The target is an HMA domain-containing protein from a Patescibacteria bacterium.

Target sequence: MFNFLKKNTKNQEKNNGKALFALSGLHCSSCTLLIDSTLEDLPGVLKSQSNYAQQKTLVEFDETKTSIEKLRQAIEKTGYQAKLIK

Starting binder sequence: SPEFLEFLLEALAAAMNGEFAERYEEFRRKLEGLKVSPSQRRFIEKVIEAAKNGNIEEITDEDVDAIDDPEYPEEREMIRRVLRRVKRRLRARQ

Computed backbone of the complex, before any changes:
Amino acid sequence: MFNFLKKNTKNQEKNNGKALFALSGLHCSSCTLLIDSTLEDLPGVLKSQSNYAQQKTLVEFDETKTSIEKLRQAIEKTGYQAKLIK
Amino acid sequence: SPEFLEFLLEALAAAMNGEFAERYEEFRRKLEGLKVSPSQRRFIEKVIEAAKNGNIEEITDEDVDAIDDPEYPEEREMIRRVLRRVKRRLRARQ
Repeated sequence: MFNFLKKNTKNQEKNNGKALFALSGLHCSSCTLLIDSTLEDLPGVLKSQSNYAQQKTLVEFDETKTSIEKLRQAIEKTGYQAKLIK
Repeated sequence: SPEFLEFLLEALAAAMNGEFAERYEEFRRKLEGLKVSPSQRRFIEKVIEAAKNGNIEEITDEDVDAIDDPEYPEEREMIRRVLRRVKRRLRARQ
């Protein structure tokens, strides 16, 4: 098949969800590595970006494979409280 | 063990961010005061040496399995997840 057809099959109609969580109990900056690693290992999570200074985690995810509640629970299993801000 | 996990996360983050070599002596000093088991200390020593040499890929699942800490059984899986991410990020940088 031509390159033209391959380009057309990769359109941007994916409707990915984004969730912003406020974190509690995050007392070391390097602990964001654990949160991001845990979230990015979940099915459906595309990207996780934790920010120590802001005490927040932004997650981009596939809404057909996971949910905000599953993301929140995964964060809390690492030992931190998470609350959706939106 | 929160002390063990936090030390490890800081070391791996420094390695992932290209900061480990300049912070090597800081990590050695912190390790001297760290309350960890002999198996935890052996693992940390391997991580520090691997990070110094730019060879985090040398850390294997068998090395993680050798950590003997029955009080924190979920720590080994947490370490495996973090190592996967760190290795992935280091490969992407070349």

All structures and binding effects described here are inferred by computation, not observed in experiments.

What does R85Y, in the binder's fifth helix, do to the starting design? Predicted affinity is much higher. The arginine lay against target L33, D36 and S37 and formed salt bridges with D36 and E40. The tyrosine gives up those bridges and rests on D36, S37 and E40, while binder V86 loses touch with target L33. A broad ring may suit this stretch of target helix better than a flexible, charged chain. R85Y is carried forward.

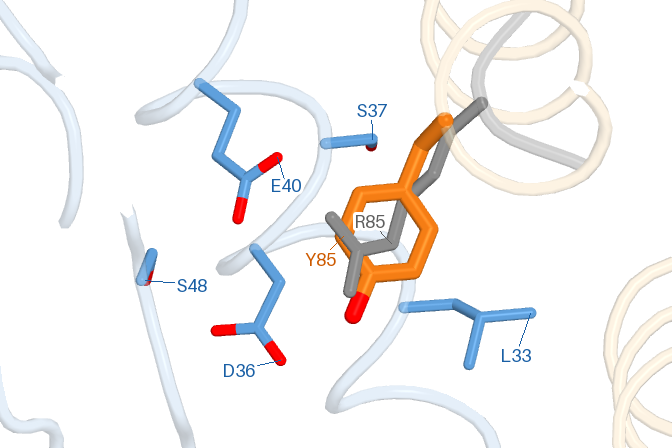
R85Y beside target L33, D36, S37 and E40, with the old side chain gray, the new one orange and target residues blue. Each close-up shows one of several predicted models, with close polar atoms joined by dashes; a bond that most other predictions lack is treated as absent in the text.

How does L5I, in the binder's first helix, compare with the best design so far? It is predicted to be tolerated. The leucine only grazed target L34, and the isoleucine makes no lasting contact, so little seems to be at stake. Elsewhere, binder R89 gains a hydrogen bond to the backbone of target S48, and binder V82 loses target L34. L5 stays.

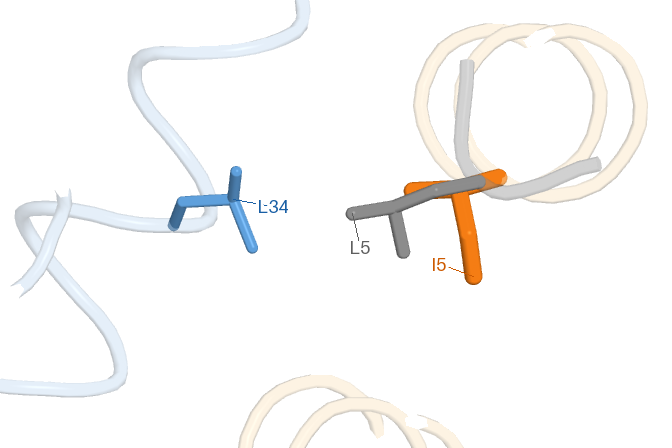
L5I near target L34.

What if L9M, V82N and R88N are made together? The result is a far poorer predicted binder. Binder L9 covered target S30, C31 and L34, V82 met L33 and L34, and R88 paired with E40. The variant has no reliable modelled pose, so its contacts cannot be read. Polar asparagine against two leucines is a plausible problem, but this step cannot separate the mutations. None is kept.

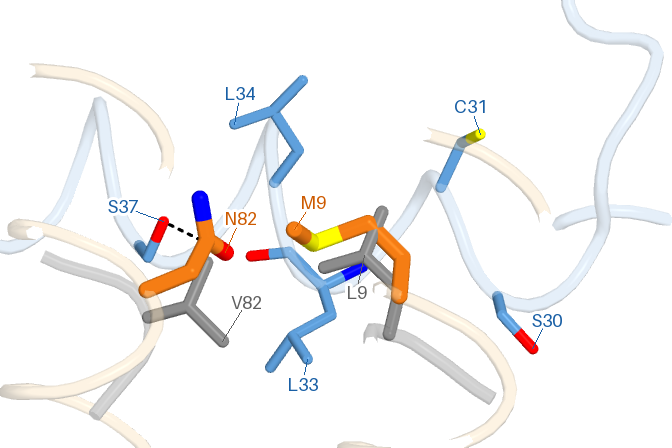
L9M and V82N with target S30, C31, L33, L34 and S37.

How do L9H and V82A fare? Predicted affinity is much lower, and both are discarded. The histidine touches target L33 and L34 but misses S30 and C31, while the alanine only brushes L33 and S37. Together they probably leave the target's hydrophobic patch less well covered.

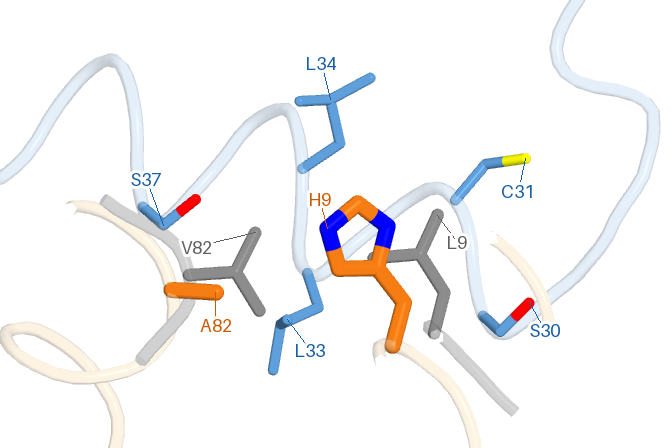
L9H and V82A with target S30, C31, L33, L34 and S37.

What about R88N alone? Predicted affinity is about the same. The salt bridge to target E40 disappears with nothing in its place, so it seems dispensable here. This points to L9M, V82N or both in the earlier triple mutation. With no gain, R88 stays.

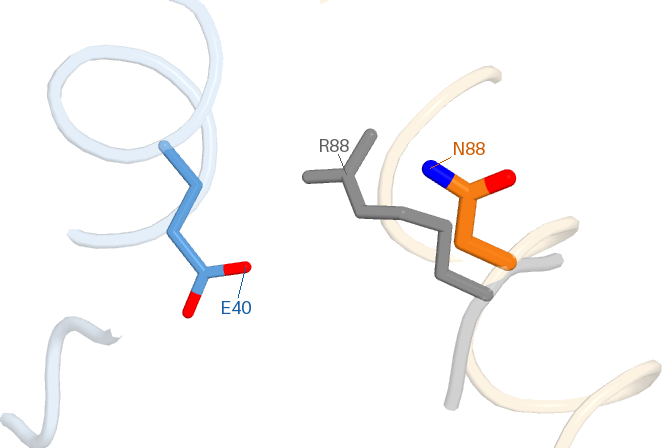
R88N near target E40.

What happens with R84W in the same helix? It is predicted to be tolerated. A salt bridge to target D41 gives way to tryptophan lying against E40, and binder E77 is no longer near the like charge of D41. These gains and losses may cancel. R84 is retained.

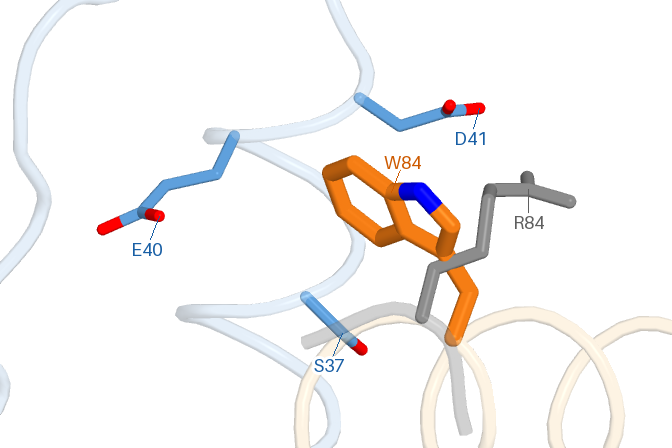
R84W with target S37, E40 and D41.

What comes of A13M in the first helix and K30R in the second? The pair is computed to be favorable, and both join the best design so far. Alanine reached only target L33, whereas the longer methionine also spans S29 and S30. Binder position 30 has no steady target contact with either side chain. The added packing is thus the likelier cause, though neither mutation is tested alone.

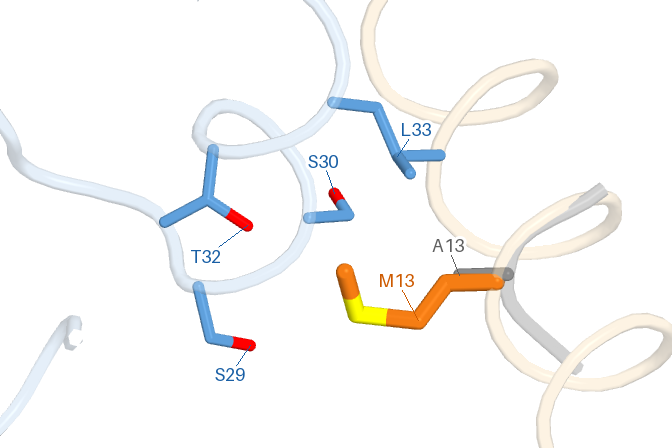
A13M with target S29, S30, T32 and L33.

What is the effect of L9A? Predicted affinity is lower. The leucine by now touches target S30, C31, L33 and L34, and alanine keeps only S30. Binder E6 and M78 pick up target C28 and L34 respectively, while M13 loses S29. A methyl group seems too small to fill the space, so L9 stays.

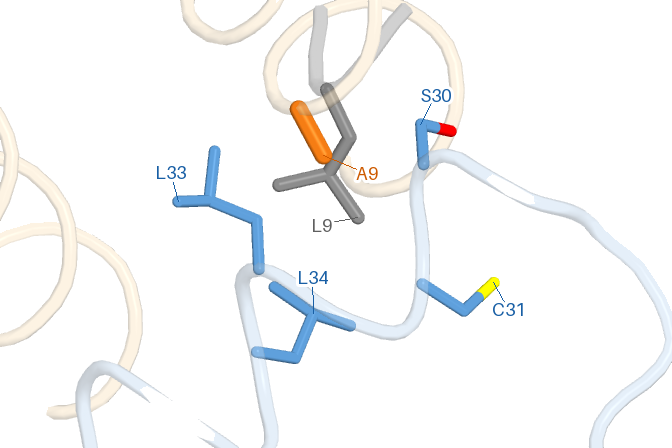
L9A with target S30, C31, L33 and L34.

How does the design respond to M13A with V82W? The combination is predicted to be severely damaging and is dropped. Position 13 retreats from target S29, S30 and L33 to S30 alone, and tryptophan keeps target L34 but loses L33. Binder R81 gains target S37, while L9 loses C31. The bulky ring may disturb the fit just as the alanine thins it.

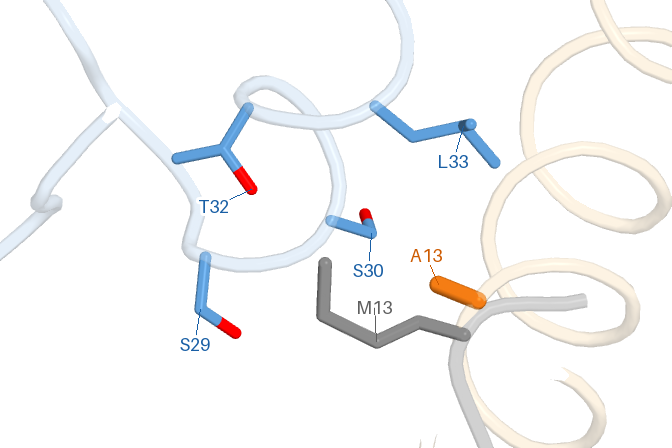
M13A with target S29, S30, T32 and L33.

What follows from E74R, R89K and R93Q, all in the fifth helix? They yield a better predicted binder, and all are carried forward. Positions 74 and 93 hold no steady target contact before or after, and lysine preserves the salt bridge that R89 had come to make with target E40. Binder E6 gains target C28, and R81 gains S37 and T38. The mutated residues' own contacts do not explain the improvement, and no single mutation can be credited.

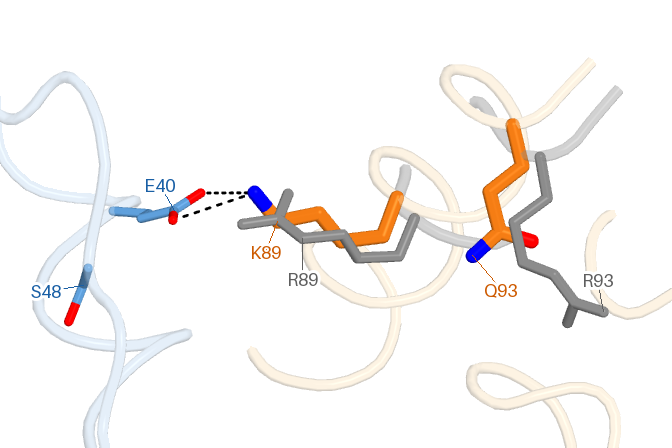
R89K and R93Q with target E40 and S48.

Where do L9M and M13I leave the design? Predicted affinity is far lower, and neither is kept. Position 9 still touches target S30, C31, L33 and L34, and position 13 still touches S30 and L33. Binder M78 and V86 gain contacts, but M16 loses target L33 and R81 loses its salt bridge to D41. The new shapes may shift the binder slightly, though the contacts hardly account for so large a drop.

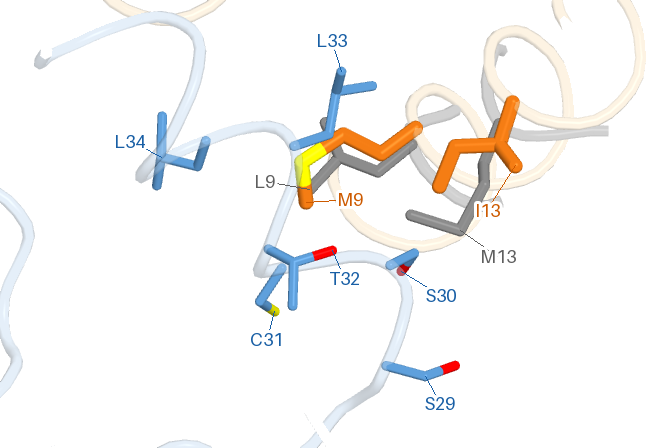
L9M and M13I with target S29 through L34.

What do R88L and K89Q do? They are computed to be unfavorable and are set aside. Both original residues formed salt bridges with target E40. Leucine makes no stable contact, and glutamine only skims it. Since losing the R88 bridge alone was tolerated earlier, E40 may need just one positive partner, or position 89 may matter more.

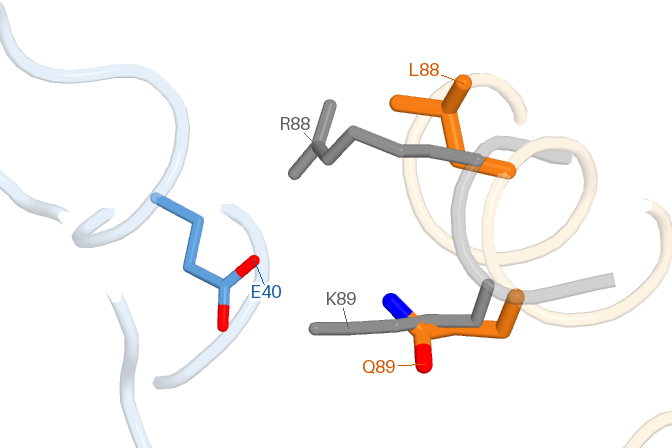
R88L and K89Q near target E40.

How does E6F with L9V compare? This is a poorer predicted binder, so both mutations are dropped. Position 6 trades target C28 for C31, while the shorter valine loses C31 and keeps S30, L33 and L34. Binder M13 also loses target L33, although M78 and V86 gain contacts. The ring apparently does not make up for leucine's reach, but either mutation could be responsible.

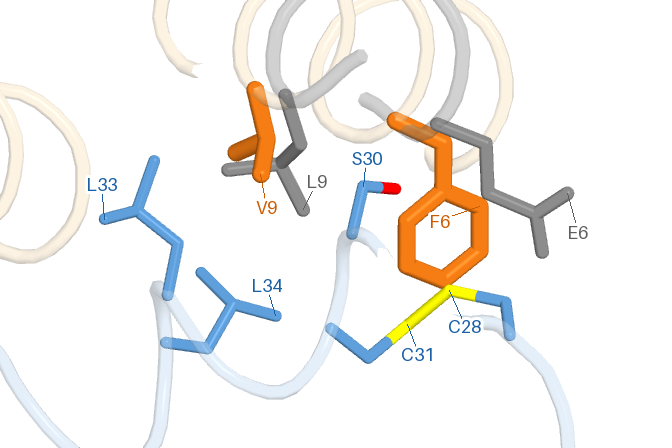
E6F and L9V with target C28, S30, C31, L33 and L34.

What results from L9F and R84E? Predicted affinity is much lower, and neither is adopted. Phenylalanine touches only target S30, giving up C31, L33 and L34, which suggests that the ring fits poorly. Glutamate loses the salt bridge to target D41 and adds negative charge near an acidic surface. New hydrogen bonds, from binder E6 to target S30 and binder R81 to target T38, do not appear to compensate.

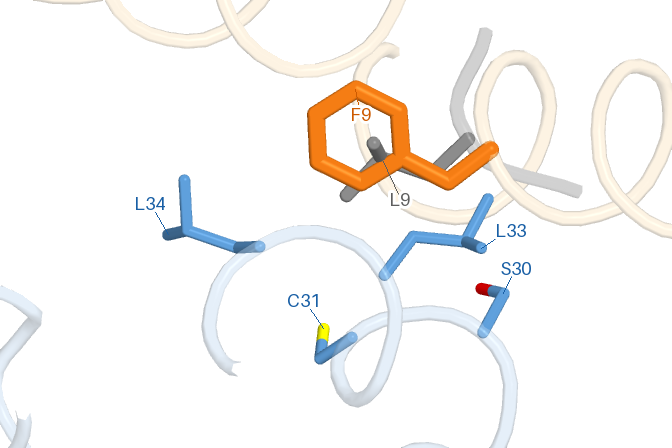
L9F with target S30, C31, L33 and L34.

And if L9F comes with L12I and R84T? The set is predicted to be very damaging and is discarded. Phenylalanine again keeps only target S30. Isoleucine settles against target L33, which L12 only grazed, and threonine loses the D41 bridge. Because R84W shed that bridge without predicted cost in an earlier design, L9F is the main suspect in both steps, though it is never isolated.

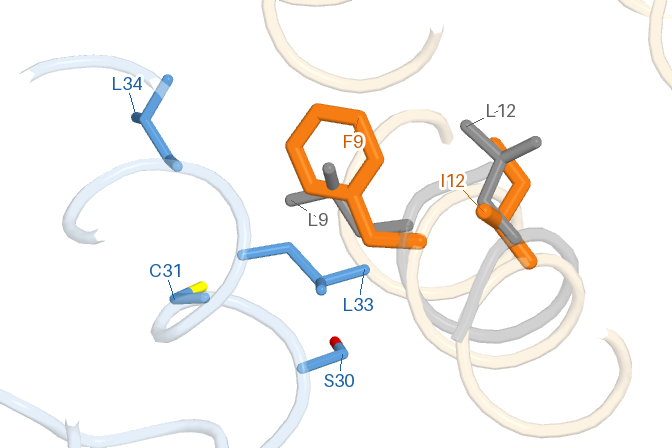
L9F and L12I with target S30, C31, L33 and L34.

What is the effect of R81Y with K89Y? The pair is computed to be strongly unfavorable and is not kept. Y81 still lies against target S37, T38 and D41 but cannot form the salt bridge to D41. Y89 loses the bridge to target E40 and finds no lasting contact. Binder M78 and V86 gain contacts, but removing two positive charges facing acidic residues probably costs more.

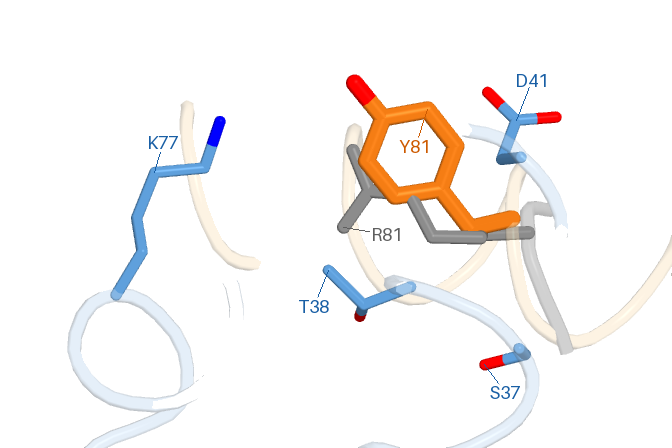
R81Y with target S37, T38, D41 and K77.

The best design overall carries R85Y, A13M, K30R, E74R, R89K and R93Q. Its predicted affinity is much higher than the starting design's, and its interface is modelled with confidence.

Final binder sequence: SPEFLEFLLEALMAAMNGEFAERYEEFRRRLEGLKVSPSQRRFIEKVIEAAKNGNIEEITDEDVDAIDDPEYPREREMIRRVLRYVKRKLRAQQ

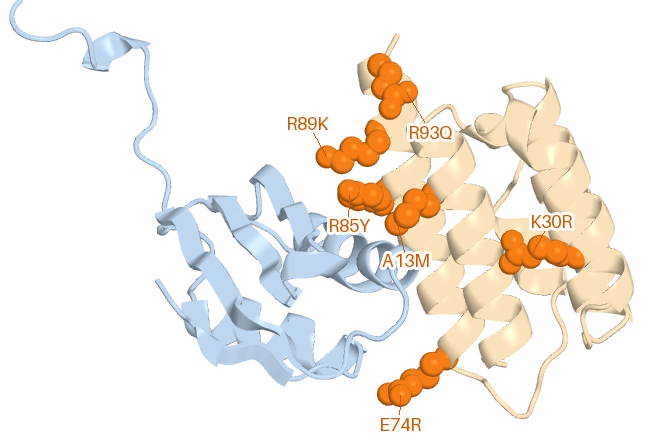
The whole final complex, with the target pale blue, the binder pale orange and side chains that differ from the start as orange spheres.

The predictions favor a binder that covers the target's S30, C31, L33 and L34 patch with well-fitted hydrophobic side chains: leucine at binder position 9, methionine at 13 and 16, and valine at 82. Binder E6 borders this patch at target C28. Every design that replaces L9 or V82 is a poorer predicted binder, whether the substitute is smaller, bulkier or more polar, although only L9A is tested alone.

Farther along the target helix, the predictions favor tyrosine at binder position 85, lying across target L33, D36, S37 and E40. They also favor positive side chains around it, with binder R81 and R84 facing target D41, and R88 and K89 facing E40. Giving up the charge at 84 or 88 alone is predicted to be tolerated. What they advise against is removing two of these charges at once or reshaping the hydrophobic center.